# Mutating an antibody against a MafI family immunity protein

A tryptophan sits just ahead of the acidic tail of our target, a MafI family immunity protein from Pseudomonadota. Its large ring is part of a site built from helices and loops, which faces an antibody Fv. Everything said here about structure and binding comes from computed predictions, not measurements.

The target: MDTLTRDEVFEIVGELDDAILLDLIATGATYGELLEACTWLSSDDAMGEILEHPPQGRVAELCDILSRMDWPDERD

The starting antibody: VH: QVQLVQSGAEVKKPGASVKVSCKAFGYKRKFYLIHWVRQAPGQGLEWVGWIFLQFPAKRYAQKFQGRVTMTRDTSISTAYMELSRLRSDDTAVYYCARLPTPGPDELDSWGQGTMVTVSS VL: DIQMTQSPSSVSASVGDRVTIACQASQYISDDLNWYQQRPGKAPQLLIYAASNLYSGVPSRFSGSGSGTDFTLTINSLQPEDFATYYCQQYENYSATFGGGTKLEIK

Residues are numbered sequentially along each chain. Each mutant is compared with the parent sequence, the best design so far.

## Heavy Y32F/D105G

What does trimming two polar groups do? Heavy Y32 in CDR-H1 grazes target S42, and heavy D105 in CDR-H3 has no lasting contact. Predicted affinity holds level, so the parent sequence stays. F32 still grazes S42 and G105 remains unengaged, suggesting that neither lost group contributes much.

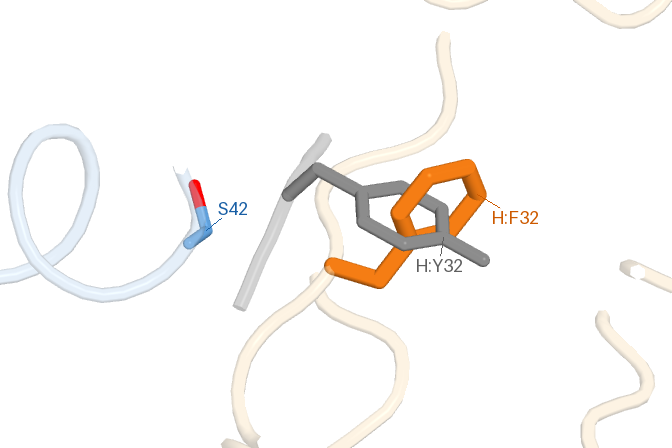
Heavy Y32F beside target S42, with the old side chain gray, the new one orange and the target blue. Throughout, dashed lines are the polar contacts of just the one model drawn; the text goes by what most predictions agree on, which may be fewer bonds.

## Heavy Y32Q/P56T

What if heavy Y32, beside target S42, becomes glutamine while heavy P56, resting on target I12 and V13 from CDR-H2, becomes threonine? This mutant is predicted to bind more tightly and becomes the parent sequence.

Q32 only brushes S42, but T56 hydrogen-bonds to the target backbone at F10, E11, I12 and G14, and its own backbone pairs with I12. Proline lacks a backbone NH, so replacing it plausibly lets the chains pair better, although neither mutation is tested alone.

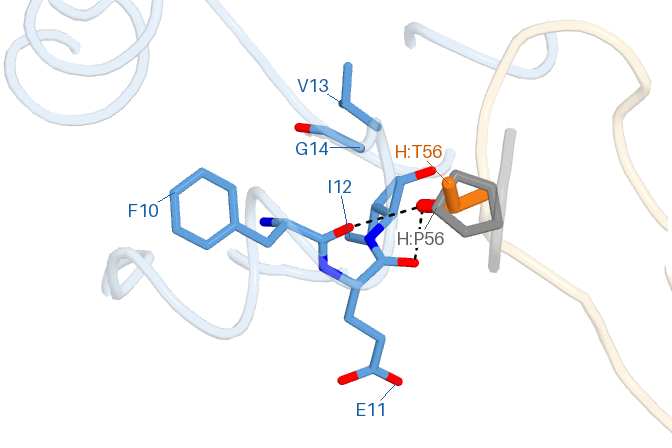
Heavy P56T with target F10 through G14.

## Heavy A57F/T101N

Heavy A57 pairs with the backbone of target E11 and I12, while heavy T101 skims target S43. How do phenylalanine and asparagine compare? They are predicted to be harmless, but are not kept. F57 preserves the pairing and reaches target L35 as heavy W50 loses it, perhaps an even trade. N101 makes only glancing contacts.

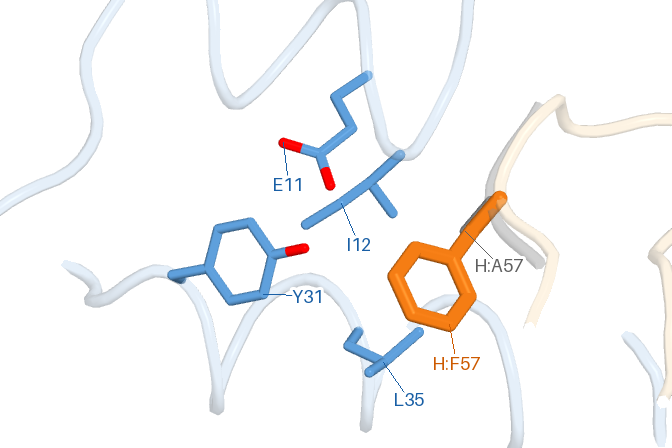
Heavy A57F with target E11, I12, Y31 and L35.

## Heavy R29K/F55Y

Heavy R29 forms a salt bridge with target D44, and heavy F55 nestles among target V13, C38, L41 and W71. Do two conservative mutations matter? Predicted affinity falls sharply, and the parent sequence stands. The mutant cannot be placed reliably, so a hydroxyl disturbing that greasy pocket is only a possible explanation.

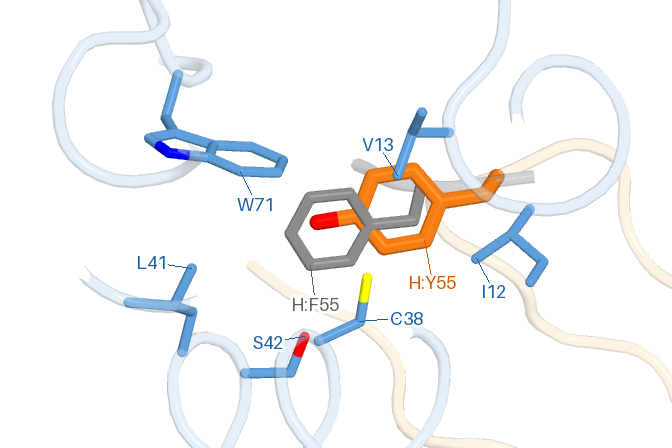
Heavy F55Y with target residues including V13, C38, L41 and W71.

## Heavy F31R/P100I

Heavy F31 lies against target L41, S42 and W71, whereas heavy P100 has no regular partner. What happens with arginine and isoleucine there? The pair is expected to help and is carried forward.

R31 keeps the W71 contact, hydrogen-bonds to the backbone of L41 and forms a salt bridge with target D73. I100 stays out of contact. Arginine's long stem and charged tip probably suit a ring with acidic neighbours, though other contacts also change: heavy K28 gains backbone bonds, and heavy R98 loses its salt bridge to target D44.

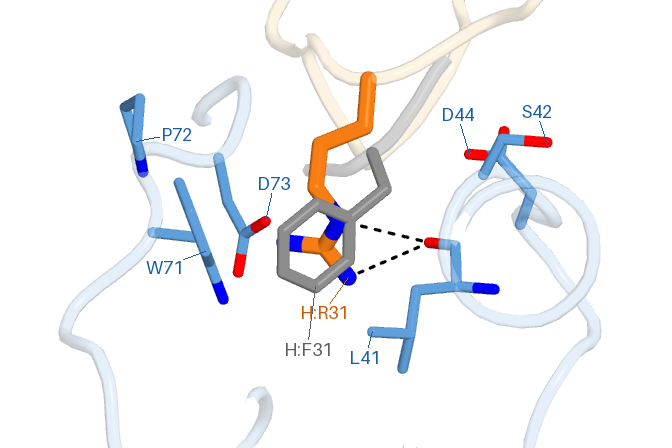
Heavy F31R with target residues including L41, W71 and D73.

## Heavy R29S/Q54R

What comes of removing one arginine and adding another? Heavy R29 now hydrogen-bonds with target S43 and D44, and heavy Q54 leans on target W71 and P72. Predicted affinity rises, and both mutations join the parent sequence.

S29 hardly reaches target E74. R54 retains the glutamine's contacts and adds a hydrogen bond to the backbone of target D70, while heavy R31 gains a salt bridge with E74. A better hold on the acidic tail may explain the gain.

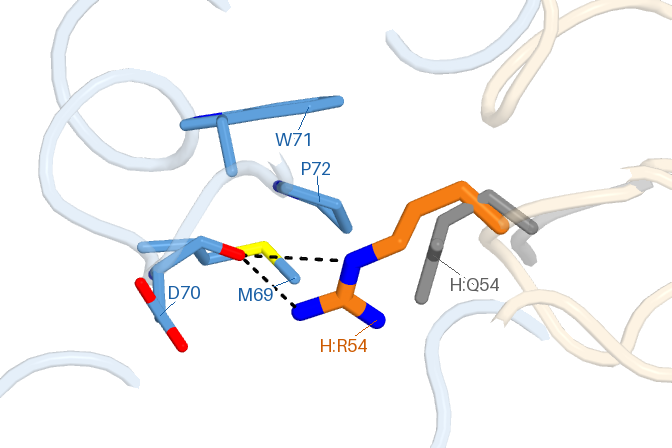
Heavy Q54R with target M69 through P72.

## Heavy F55R/light Y94R

How does this acidic target respond to two more arginines? They replace heavy F55, whose pocket now includes target M69, and light Y94, which covers target L35 and E36. The mutant is predicted to bind far more weakly and is dropped. No dependable pose emerges, but burying charge against nonpolar residues is a likely cost.

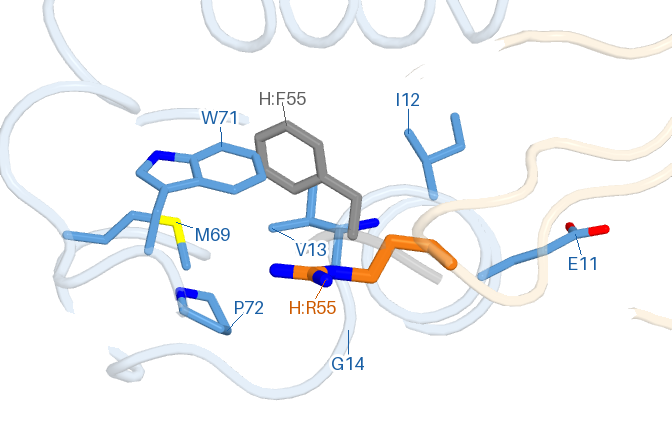
Heavy F55R with target residues including V13, M69 and W71.

## Heavy R31F/G103A

Heavy R31 engages target L41, S42, W71 and E74, and heavy G103 just meets target W40. What if phenylalanine returns and the glycine gains a methyl group? This is expected to hurt badly, and neither mutation is kept.

F31 touches target W71 and P72 without the arginine's polar bonds, A103 has no stable contact, and heavy R54 loses its bond to target D70. The missing bonds probably matter, though alanine could also strain CDR-H3.

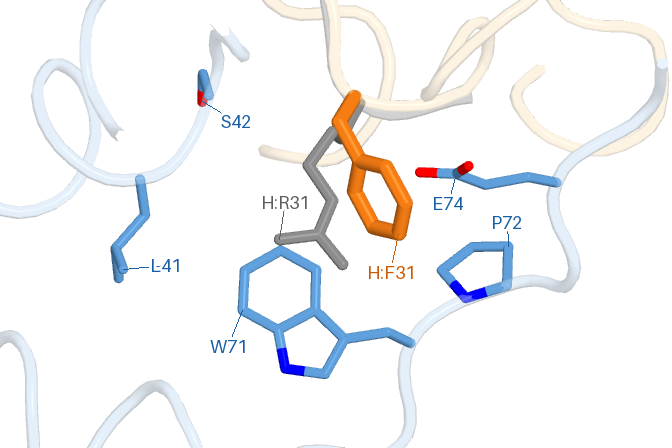
Heavy R31F with target L41, S42, W71, P72 and E74.

## Heavy F55D/light Y49V

Can aspartate replace heavy F55 in its pocket while valine replaces light Y49, a framework residue touching target M47? The combination is predicted to be very harmful and is discarded. Its placement is too uncertain to read contacts from, but a short, charged side chain seems poorly matched to a hydrophobic hollow.

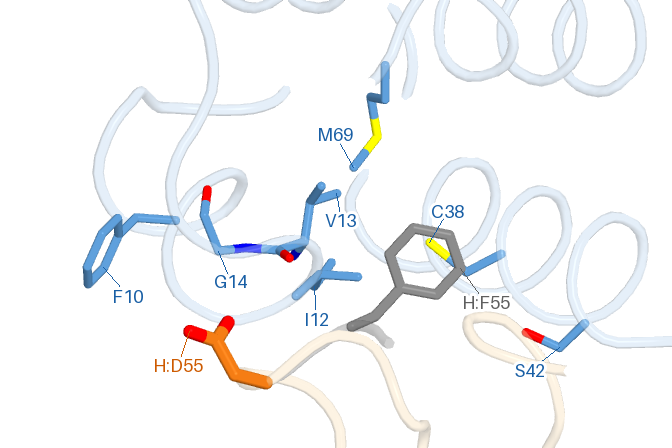
Heavy F55D laid onto the parent sequence's pose, with target residues including V13, C38 and M69.

## Heavy K28R/A57G

Heavy K28 contacts target E74, and heavy A57 rests on target I12 alongside its backbone bonds. What do arginine and glycine change? Predicted affinity is about the same, leaving the parent sequence in place. R28 forms a salt bridge with E74 as heavy K30 loses packing there. G57 still pairs with target E11 and I12, suggesting that this position works mainly through its backbone.

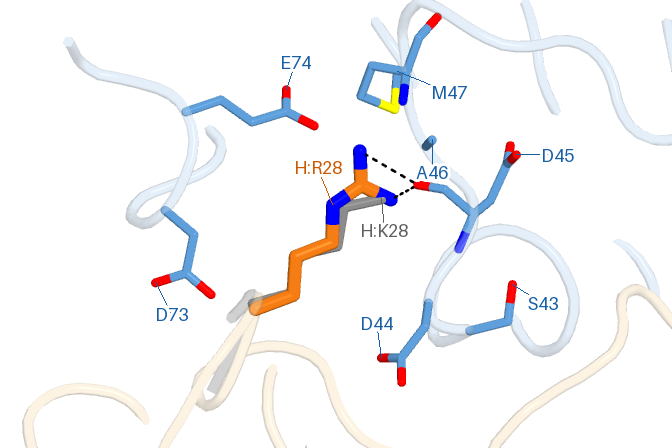
Heavy K28R with target residues including D44, D73 and E74.

## Heavy T101S/D105G

Does shrinking two CDR-H3 side chains make a difference? Heavy T101 now brushes target T39, and heavy D105 sits against target S43. The change is predicted to be harmless, though it is not adopted. S101 still brushes T39, and G105 skims target E49. Heavy E106 leaves both target M47 and the like-charged D44, so lost packing may be offset by less repulsion.

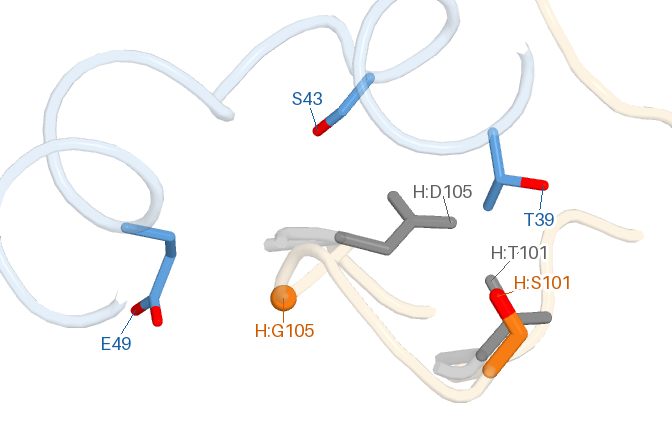
Heavy T101S/D105G with target T39, S43 and E49.

## Heavy T56V/E106Y

Heavy T56 hydrogen-bonds to the target backbone around I12, while heavy E106 touches target M47 near D44. How do less polar replacements fare? They are expected neither to help nor to hurt, and the parent sequence remains.

V56 loses the hydroxyl's bonds but keeps the backbone pairing with I12 and lies along target E11 through G14. Y106 finds no steady partner. Shape and backbone may therefore matter more at heavy 56 than the hydroxyl does.

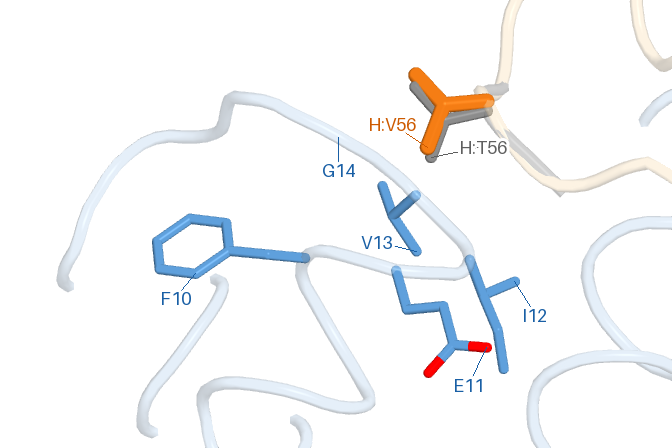
Heavy T56V with target F10 through G14.

## Heavy F55M/light Y49D

What about methionine for the pocket-filling heavy F55, with aspartate for light Y49 on target M47? This mutant is predicted to bind more weakly and is set aside. M55 reaches target V13, C38 and W71 but misses L41 and M69, and D49 loses M47. Incomplete filling of the pocket, the lost M47 contacts, or both could be responsible.

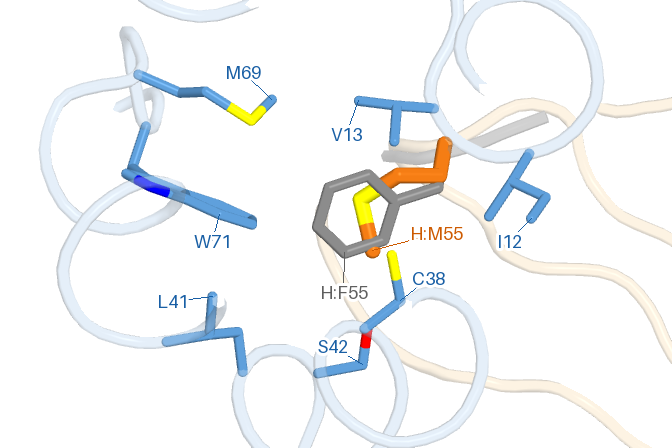
Heavy F55M with target residues including V13, C38, L41, M69 and W71.

## Heavy S29R/E106V

Heavy S29 grazes target E74, and heavy E106 lies on target M47. What follows from restoring arginine at one and putting valine at the other? Predicted affinity hardly moves, and the parent sequence is retained. The pose shifts, with R29 settling against E74 and V106 out of contact. Heavy R54 gains bonds to the tail while heavy K30 loses packing there, changes that may cancel.

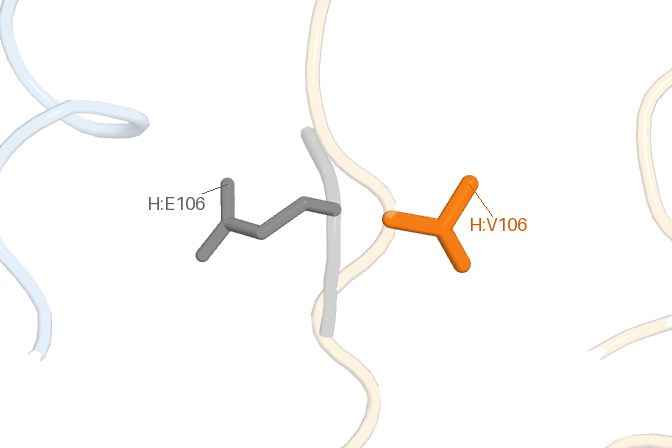
Heavy E106V, with the parent antibody laid onto the new pose and no target residue close enough to draw.

## Heavy Y27V/F55Y

Heavy Y27 lightly touches target D44 and the tail, while heavy F55 occupies its pocket. How does tyrosine at heavy 55 do with this different companion? Predicted affinity drops steeply, so the parent sequence stays.

V27 only grazes D44, and Y55 keeps target V13, C38 and M69 but loses L41 and W71. Both mutants containing F55Y fare badly, which points toward the added hydroxyl without isolating it.

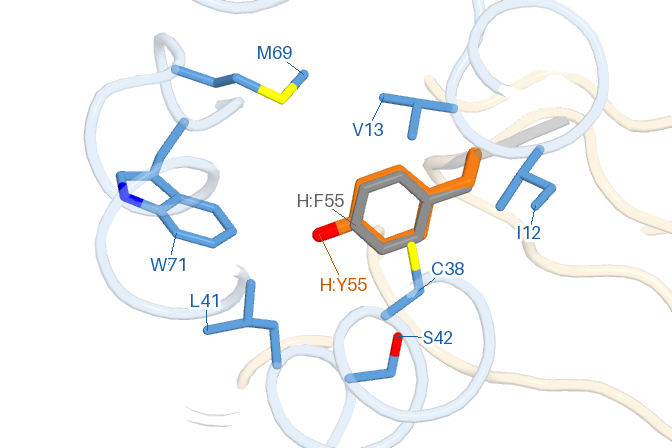
Heavy F55Y with target residues including V13, C38, L41, M69 and W71.

## Heavy R29S/F31R/Y32Q/Q54R/P56T/P100I

The best design combines these six heavy chain mutations. It is predicted to bind far more tightly than the starting antibody, with a confidently modelled interface.

Its sequence: VH: QVQLVQSGAEVKKPGASVKVSCKAFGYKSKRQLIHWVRQAPGQGLEWVGWIFLRFTAKRYAQKFQGRVTMTRDTSISTAYMELSRLRSDDTAVYYCARLITPGPDELDSWGQGTMVTVSS VL: DIQMTQSPSSVSASVGDRVTIACQASQYISDDLNWYQQRPGKAPQLLIYAASNLYSGVPSRFSGSGSGTDFTLTINSLQPEDFATYYCQQYENYSATFGGGTKLEIK

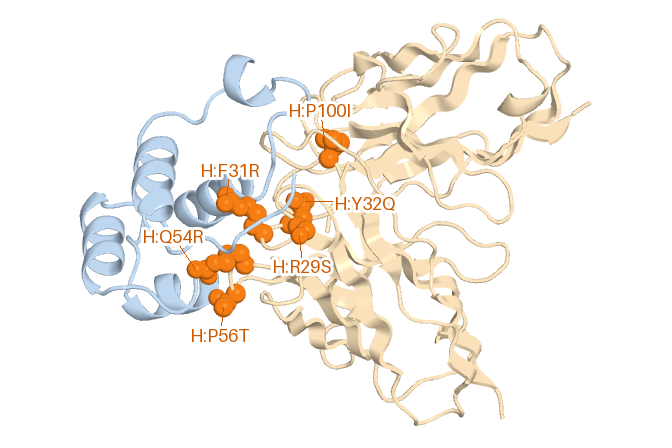
The final complex, with the target pale blue, the antibody pale orange and the mutated side chains as orange spheres.

## What this target wants

The predictions favor phenylalanine at heavy 55, seated among target V13, C38, L41, M69 and W71. Beside it, they favor a small branched residue at heavy 56, threonine or valine, with the backbones of heavy 56 and 57 free to pair with the target. Arginines at heavy 31 and 54 appear to suit target W71 and its acidic surroundings, while the aromatic heavy W50, heavy F52 and light Y94 cover target L35.

Heavy 57, 101, 105 and 106 seem tolerant of change. Although mutations always come in pairs here, the predictions argue against proline at heavy 56, a return to phenylalanine at heavy 31 and, above all, a charge or hydroxyl at heavy 55.